Q: Which surface of the target does this binder cover?

A: The target is UPF0102 protein ROA7450_00988 from Roseovarius. The binder, a 93-residue minibinder, lies across a long target helix, neighbouring strands and the loops around them. Greasy side chains sit in the middle of this patch, with charged and polar groups around them. Everything said here about structure, contacts and binding is inferred by computation; none of it has been observed in an experiment.

Q: These are the two starting sequences.
Target sequence: MPKSQPKPNCATIEARAQRTGATAFLAGFTAEDQVAAVYQRRGATIQKRRWQGQGGEIDLIVQEGDVFVFVEVKKARSFQAAAARLHPRQMRRIYGAASEYLELLPKGELTSSRFDCAVVDVQGHIKVIENAFGHF
Starting binder sequence: QDAKEAFLEAISSMVDELSKRLPEEGRKELAKFASKIKKEALKQDPDSLDTLFNAFFIKVASIFMKSTNDDDDIPFALSIYRRFRRRLRRRRR

Here is the predicted structure of the unmutated complex.
């Protein structure tokens, strides 16, 4: 017997999967939260989320060993689409904010650091592009 | 050892190119910071020079922000950064 496999079964499974997905991503989960989890699984420590400098905001600041990583989180279809969205004015603000943050650290602006771009696609997959501004 | 020499040379060459678009106060600030970066590079493991190079450029961007209002100055500085970063990456291979 099988059942005619319930088409309701598919709709029910989809509804439960969406609810389970939403529950697993709890209210307040964002692309930034998902990216933070990726870095944490790599052993990084989350330093700040949505840190506000005088001239701009940094989506995520993490520490990998002695290196401070400034992360821009982008929702985009592809790496190239994410790169095309970096406007010079945005870069000015991001670099300025990073400089402000580094001045708070013991080694100041001599602190080893880098900029990463984390791309979150429409399916929730995450690709981390290290030193992204050197690529673009 | 060769990696450190290449790094020091790259910093010095970048300062020369970047200074062409900076007023006197910015040039002085850049030269002072470049000296600090070079001294730090001599202390660090060669594997750390890449991230130290990134720190140098973050300060470069900050100096341009304070010294100019031209939004095109960051793309200018980035083009220089990318050229020298590519040079340094080739030497690590």
């Amino acid at each position: 017997m099988p059942k005619s496999q319930p088409k309701p079964n598919c709709a029910t499974i989809e509804a439960r999967a969406q609810r389970t997905g939403a529950t697993a991503f709890l209210a307040g989960f964002t692309a930034e939260d998902q990216v933070a989890a990726v870095y944490q699984r790599r052993g990084a420590t989350i330093q700040k989320r949505r840190w506000q400098g005088q001239g701009g905001e940094i989506d995520l600041i993490v520490q990998e060993g002695d290196v401070f990583v400034f992360v821009e989180v982008k929702k985009a279809r592809s790496f190239q689409a994410a790169a095309a969205r970096l406007h010079p004015r945005q870069m000015r603000r991001i670099y300025g904010a990073a400089s402000e943050y580094l001045e708070l650290l013991p080694k100041g602006e001599l602190t080893s650091s880098r900029f990463d771009c984390a791309v979150v696609d429409v399916q929730g997959h995450i690709k981390v592009i290290e030193n992204a501004f050197g690529h673009f | 050892q060769d990696a450190k020499e290449a790094f020091l040379e790259a910093i010095s060459s970048m300062v020369d190119e970047l200074s062409k678009r900076l007023p006197e106060e910015g040039r002085k600030e850049l030269a002072k910071f470049a000296s600090k970066i070079k001294k730090e590079a001599l202390k660090q493991d060669p594997d750390s020079l890449d991230t130290l190079f990134n720190a140098f450029f973050i300060k470069v961007a900050s100096i341009f922000m304070k010294s100019t209002n031209d939004d095109d100055d960051i793309p200018f500085a980035l083009s220089i950064y990318r050229r020298f970063r590519r040079r340094l990456r080739r030497r690590r291979r």
The first design is I58Q. The binder's Ile58, on its third helix, packs against the target's Phe70, Tyr95, Ala98, Ser99, Leu102 and Phe115. How does glutamine do there?

A: It is computed to be unfavorable, so the baseline keeps Ile58. The prediction settles on no dependable placement for the complex, so there are no new contacts to read. A likely reason is that a polar amide suits these mostly greasy surroundings poorly.

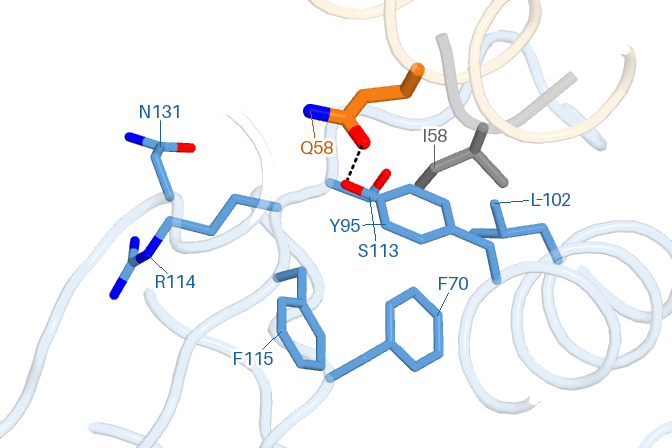
I58Q with the target's Phe70, Tyr95, Leu102 and Phe115 (old side chain gray, new one orange, target residues blue). In every panel, a dashed line is a polar contact in that particular model; the discussion ignores those that don't recur across predictions.

Q: Next is N54T, one helical turn earlier. Asn54 hydrogen-bonds to the backbone of the target's Ser113 and to Asn131, and packs on Arg114. What does threonine do?

A: The replacement is computed to be strongly favorable, and Thr54 joins the baseline. Both of Asn54's hydrogen bonds go, but Thr54 packs on the target's Ser113, Arg114 and Phe115. The binder's Arg85 now hydrogen-bonds to Asn131. Threonine's methyl group probably suits Phe115 better than asparagine's amide does.

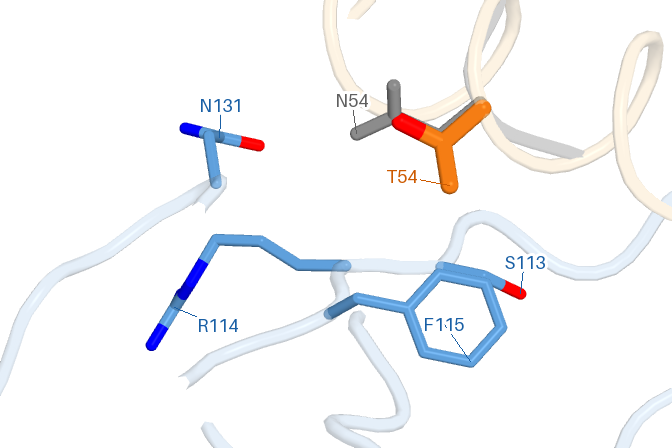
N54T with the target's Ser113, Arg114, Phe115 and Asn131.

Q: Consider R85E, then. Arg85, on the binder's fourth helix, hydrogen-bonds to and packs on the target's Asn131.

A: Glutamate here is computed to be unfavorable, and Arg85 stays. Glu85 makes only slight contact with the target's Gly134, and the binder's Thr54 no longer packs on Arg114. The shorter, oppositely charged side chain probably cannot replace arginine's hold on Asn131.

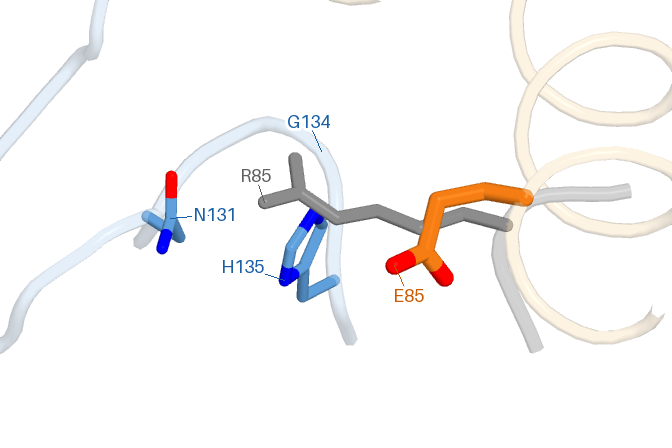
R85E with the target's Asn131, Gly134 and His135.

Q: The following design is K36L+I58L+T68E. Lys36 lightly touches the target's Leu110, Ile58 fills the greasy pocket, and Thr68 hydrogen-bonds to Arg92 through its own backbone.

A: Together these are computed to be strongly unfavorable, and the baseline is unchanged. No reliable arrangement of the complex emerges. Leucine at 58 is still greasy, so polarity cannot be the objection there, and the contacts do not show which replacement does the harm.

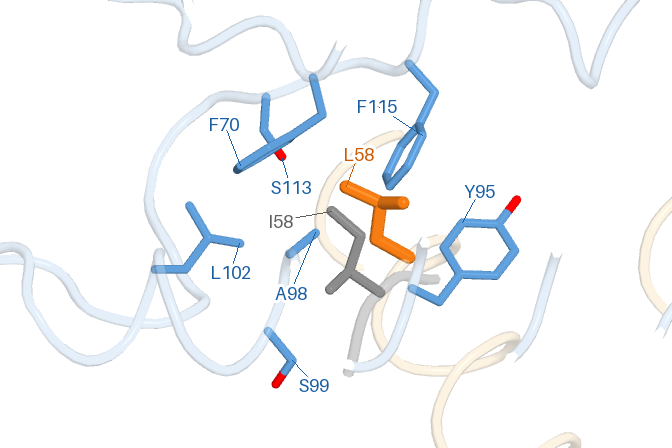
I58L with the target's Phe70, Tyr95, Ala98, Ser99, Leu102 and Phe115.

Q: What about L52M+F57R+R89I? Leu52 brushes the target's Leu110 and Ser112, Phe57 packs on Tyr95, and the binder's Arg89 lies near Asn131.

A: The prediction is strongly unfavorable, and none of the three is kept. The binding pose is too uncertain to interpret. Giving up an aromatic contact with Tyr95 for a charged side chain may contribute, but the design does not separate the three effects.

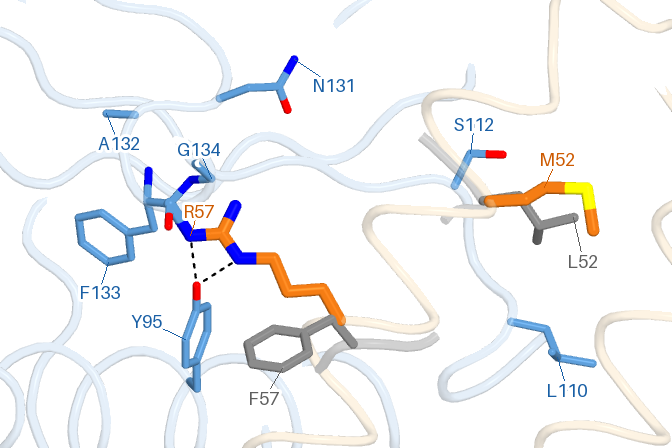
F57R and L52M with the target's Tyr95, Leu110, Ser112 and Asn131.

Q: T54L+I58R+I74V returns to two familiar positions. Thr54 packs on the target's Ser113, Arg114 and Phe115, Ile58 sits in the greasy pocket, and Ile74 packs on Arg92.

A: This combination, too, is computed to be strongly unfavorable, so the baseline stands. The model offers no trustworthy pose. A charged arginine among greasy residues is a plausible problem, in line with the result for glutamine at 58, though leucine at 54 and valine at 74 may also matter.

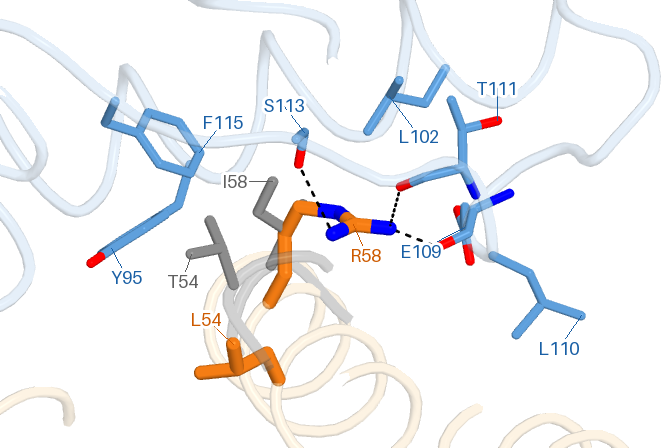
I58R and T54L with the target's Tyr95, Leu102, Ser113 and Phe115.

Q: E40R is a single replacement. Glu40, on the binder's second helix, forms a salt bridge with the target's Lys107.

A: Reversing that charge is computed to be strongly unfavorable, and Glu40 remains. Arg40 still lies against Lys107, and the binder's Lys36 gains packing on Leu110. The likely cost is repulsion between two positive groups where there was an attraction.

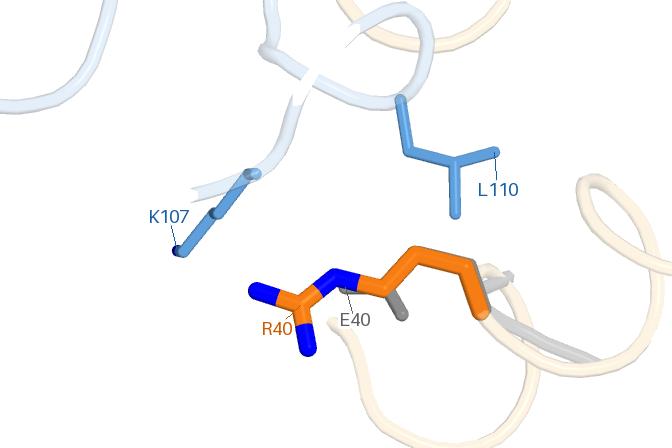
E40R with the target's Lys107 and Leu110.

Q: In K36A+A55V+T68D, Lys36 and Thr68 have the contacts already described. Ala55 lightly touches the target's Glu109, Leu110, Thr111 and Ser113. Does valine fit?

A: The design as a whole is computed to be strongly unfavorable, and it is dropped. The complex has no well-defined predicted pose. Valine's extra bulk at 55 could be crowded among those four residues, but that is only one possibility of three.

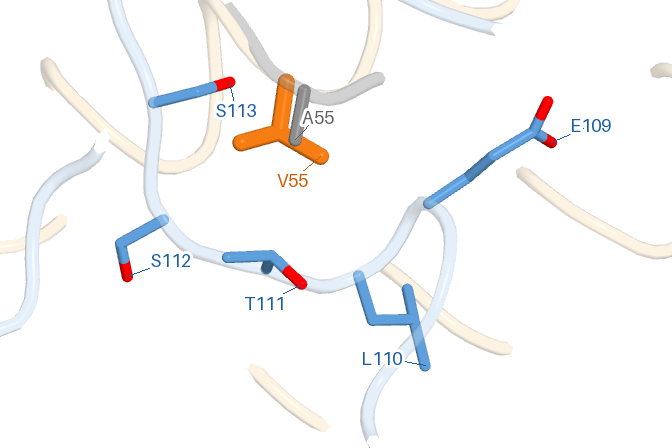
A55V with the target's Glu109, Leu110, Thr111, Ser112 and Ser113.

Q: Now L52R+D70A+R85Q. Leu52 has its light contacts with the target's Leu110 and Ser112, Asp70 grazes Arg92, and Arg85 holds Asn131.

A: These replacements are computed to be strongly unfavorable as a set; the baseline does not move. Arg52 hydrogen-bonds to the backbone of the target's Leu110 but sits near the like-charged Lys107. Ala70 packs on Arg92, while Gln85 only skims Asn131 and Gly134. The binder's Glu40 also loses its salt bridge with Lys107, perhaps because of the new positive charge nearby.

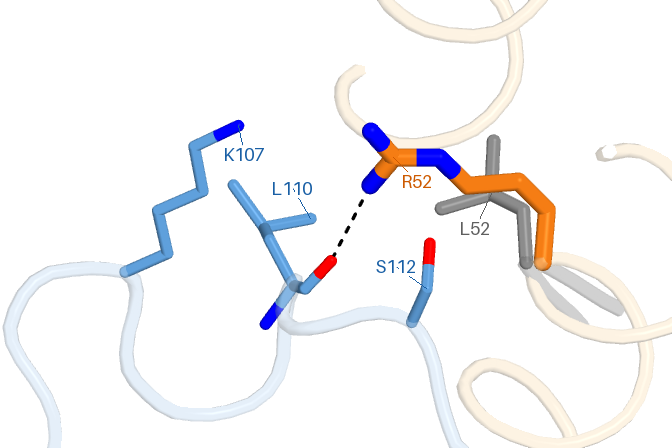
L52R with the target's Lys107, Leu110 and Ser112.

Q: A61L stands alone. Ala61, on the third helix, packs on the target's Tyr95. Is a larger greasy side chain better?

A: It is computed to be strongly unfavorable, and Ala61 stays. No firm pose is predicted. Because leucine is greasy too, size is the likelier problem: there may be little spare room beside Tyr95.

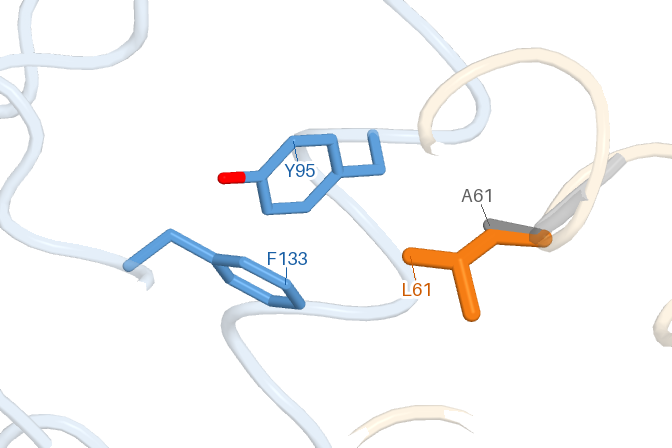
A61L with the target's Tyr95 and Phe133.

Q: R21K+I58T+T68H changes Arg21, which has no steady contact with the target, along with pocket residue Ile58 and Thr68, whose backbone bonds to Arg92.

A: The outcome is computed to be strongly unfavorable, and all three are set aside. Again the placement is unclear. Threonine is smaller and more polar than isoleucine, which may leave the pocket poorly filled, but the histidine could also contribute.

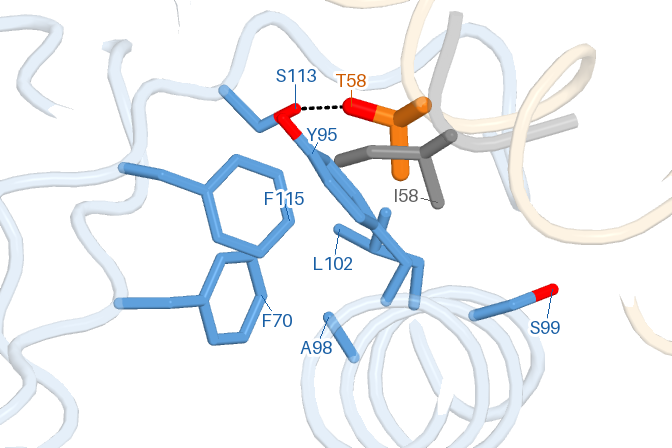
I58T with the target's Phe70, Tyr95, Ala98, Ser99, Leu102 and Phe115.

Q: Next, T51A+M65W+R85S. Thr51 packs on the target's Val67, Ser112 and Ser113, hydrogen-bonds to Ser112, and pairs backbone to backbone with Ser113. Met65 packs on Arg92 and Gly96, and Arg85 holds Asn131.

A: As a group they are computed to be unfavorable, and the baseline is retained. Ala51 keeps the backbone pairing but loses the bond to Ser112. Trp65 keeps only Arg92, and Ser85 merely grazes Gly134. The binder's Arg89 gains a hydrogen bond to the backbone of Gly134. Losing polar bonds at 51 and 85 probably outweighs that gain.

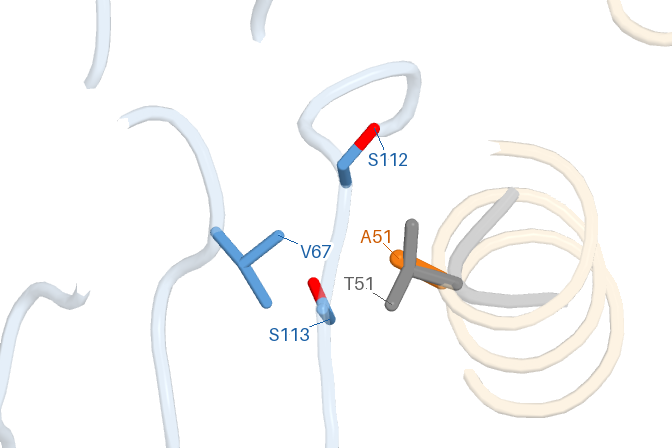
T51A with the target's Val67, Ser112 and Ser113.

Q: L52N+M65L+R85Y alters two of those positions again, plus Leu52 with its light contacts. Can tyrosine replace Arg85?

A: The set is computed to be strongly unfavorable, so Arg85 stays. Yet Tyr85 does keep the hydrogen bond to the target's Asn131 and packs on Gly134. Asn52 touches what Leu52 touched, and Leu65 keeps Arg92 but not Gly96. Elsewhere, the binder's Thr51 loses its backbone pairing with Ser113, and Thr54 loses Phe115. Those losses may explain the result, though their cause is unclear.

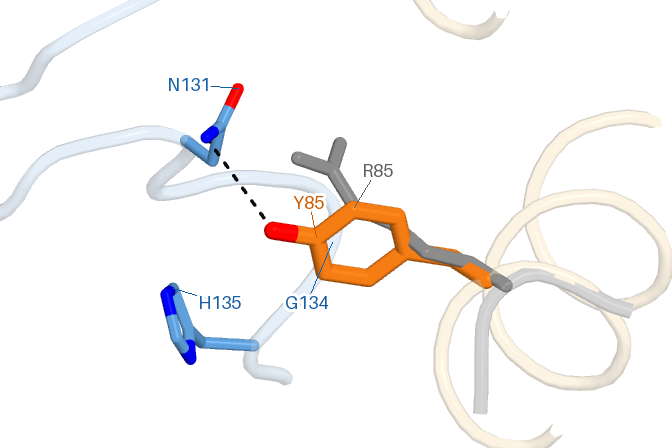
R85Y with the target's Asn131, Gly134 and His135.

Q: F33V+F57N+I74A trims three side chains. Phe33 packs on the target's Glu109 and Leu110, Phe57 on Tyr95, and Ile74 on Arg92.

A: Trimming them together is computed to be strongly unfavorable, and the baseline keeps all three originals. The predicted pose is not dependable. The shared loss of greasy surface is a reasonable suspect, without singling out any position.

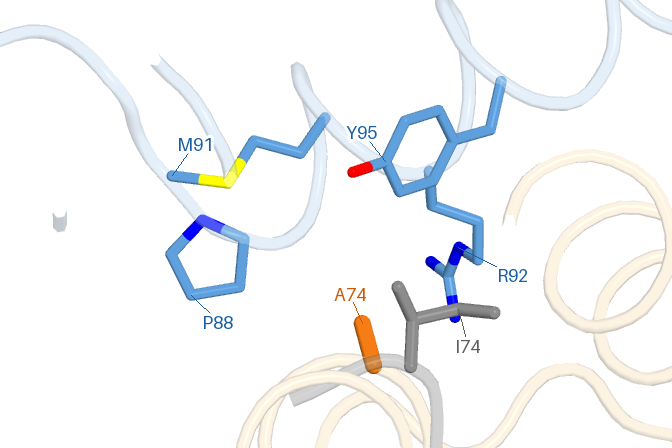
I74A with the target's Pro88, Met91, Arg92 and Tyr95.

Q: With I37F+P75I+L78I, the old residues pack on the target's Leu110, Pro88 and Met91 respectively.

A: The trio is computed to be favorable, and all three replacements enter the baseline. Each new residue packs on the same partner as before. The binder's Lys36 and Glu40 now pack on Leu110 and Ile58 regains Tyr95, although Glu40 loses its salt bridge with Lys107. Phenylalanine's larger greasy surface may suit Leu110, but the three effects are not separated.

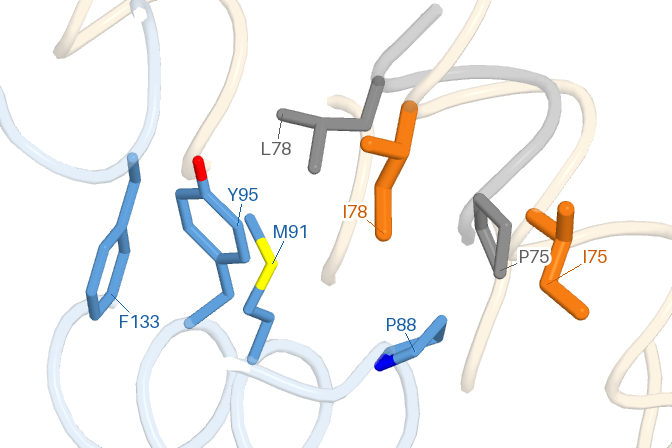
L78I and P75I with the target's Pro88, Met91, Tyr95 and Phe133.

Q: L52T+M65S+R82G comes next. Leu52 and Met65 keep their earlier contacts, while Arg82 packs on the target's Met91 and Phe136 and hydrogen-bonds to the backbone of Phe133 and Phe136.

A: This is computed to be strongly unfavorable and is not carried forward. Gly82 makes no steady contact, Ser65 only brushes Arg92, and Thr52 only brushes Ser112. Glycine has no side chain to replace arginine's bonds, which probably accounts for part of the loss.

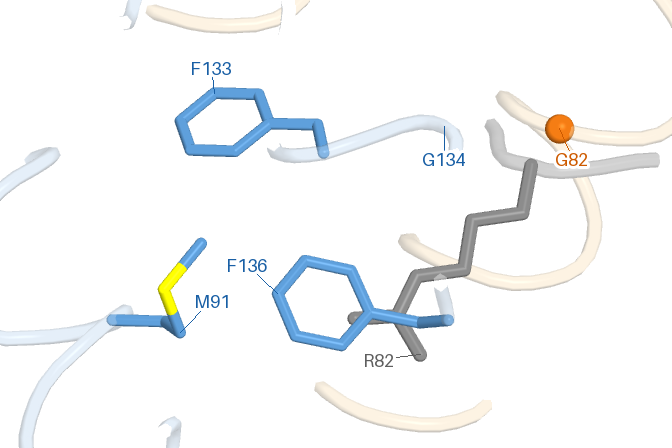
R82G with the target's Met91, Phe133, Gly134 and Phe136.

Q: How about I78D+R82Q+R83S? Ile78 packs on the target's Met91, Arg82 has the contacts just described, and Arg83 has no steady contact.

A: The prediction is favorable, and the baseline takes all three. Asp78 still packs on Met91. Gln82 keeps the hydrogen bond to the backbone of Phe133 and packs on Gly134; Ser83 still touches nothing steadily. The binder's Glu40 recovers its salt bridge with Lys107, and Met65 gains Tyr95. Gln82 seems to be an adequate polar substitute, but the contacts do not reveal which replacement brings the gain.

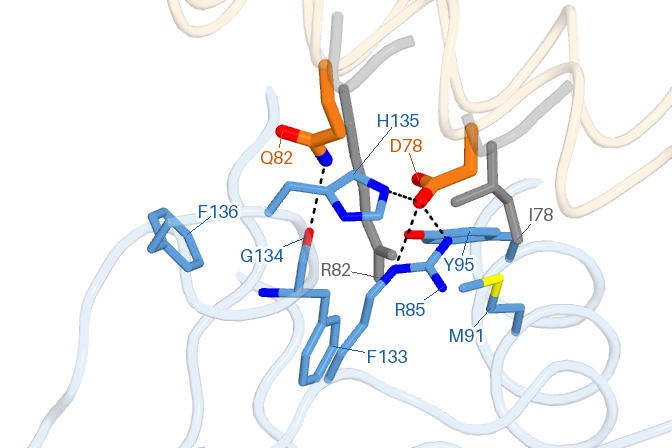
R82Q and I78D with the target's Met91, Phe133, Gly134 and Phe136.

Q: Q44M+A55L+K59R involves Gln44, which grazes the target's Lys107, Ala55, lightly touching Glu109, Thr111 and Ser113, and Lys59, which packs on and forms a salt bridge with Glu109.

A: It is computed to be strongly unfavorable, and the baseline holds. There is no credible pose to compare. Since K59R preserves the positive charge, leucine's bulk at 55 is a likelier suspect, though not an isolated one.

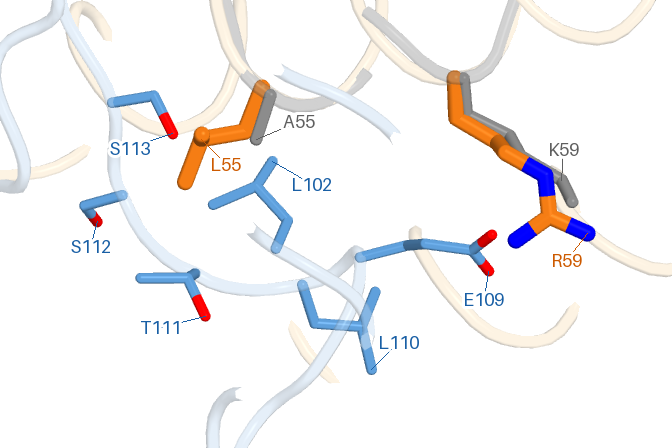
A55L and K59R, laid onto the earlier design's pose, with the target's Glu109, Leu110, Thr111 and Ser113.

Q: And E40D+L52F+M65F? Glu40 bridges to the target's Lys107 and packs on Leu110, Leu52 brushes Leu110 and Ser112, and Met65 packs on Arg92, Tyr95 and Gly96.

A: The combination is computed to be strongly unfavorable, so the baseline stays put. Phe52 packs on Leu110, and Phe65 reaches Met91, Arg92 and Tyr95. However, Asp40 loses the salt bridge, and the binder's Thr51 loses its hydrogen bond to Ser112. Aspartate is shorter than glutamate, which may leave Lys107 out of reach; added aromatic contact does not make up the difference.

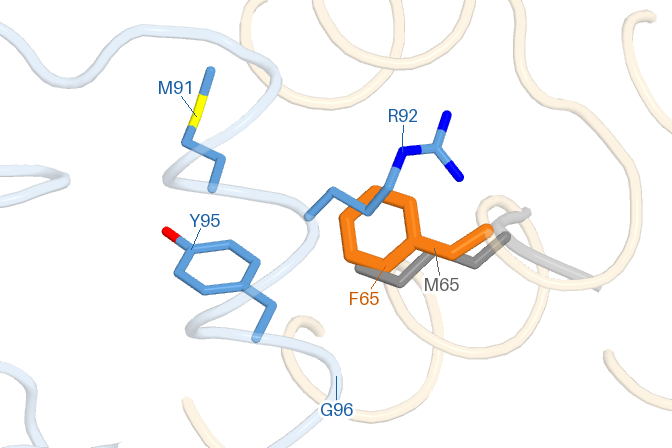
M65F with the target's Met91, Arg92, Tyr95 and Gly96.

Q: Which design is best overall, then?

A: It is the baseline reached with I78D+R82Q+R83S, which also carries N54T and I37F+P75I. It is predicted to be far better than the start, with a confidently modelled interface.
Best binder sequence: QDAKEAFLEAISSMVDELSKRLPEEGRKELAKFASKFKKEALKQDPDSLDTLFTAFFIKVASIFMKSTNDDDDIIFADSIYQSFRRRLRRRRR

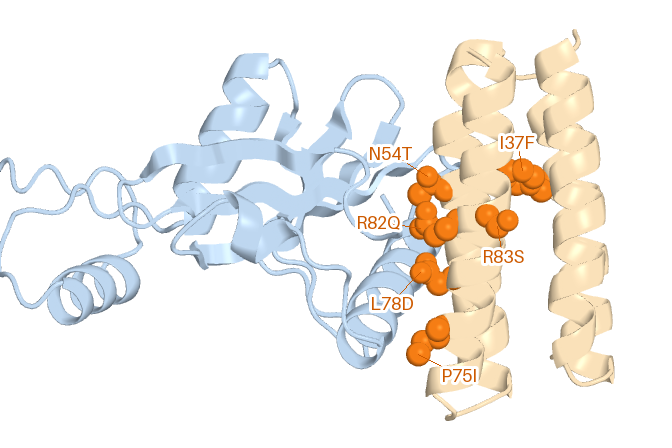
The whole complex, with the target pale blue, the binder pale orange, and side chains that differ from the start shown as orange spheres.

Q: What does this target want from a binder?

A: The predictions favor a greasy core with matched polar contacts around it. Isoleucine at 58 suits the pocket lined by the target's Phe70, Ala98, Ser99, Leu102 and Phe115; glutamine alone is unfavorable there, and leucine, arginine and threonine appear only in unfavorable groups. Position 54 favors threonine, beside Ser113 and Phe115. Position 61 favors a small alanine against Tyr95, and 55 may also need to stay small.

Around the core, 40 favors glutamate facing Lys107, and a positive charge there is best avoided. Arginine at 85 suits Asn131, and Thr51 offers bonds to Ser112 and Ser113. Position 82 seems to want a side chain able to hydrogen-bond to the backbone of Phe133: glutamine is accepted, whereas glycine appears in an unfavorable group.

Other lessons are less certain. Phenylalanines at 33, 37 and 57 pack on Leu110 or Tyr95, but no design tests them singly. Every replacement tried at 52 or 65 belongs to an unfavorable group, so keeping Leu52 and Met65 is the cautious choice. Position 78 is more tolerant, since leucine, isoleucine and aspartate all pack on Met91.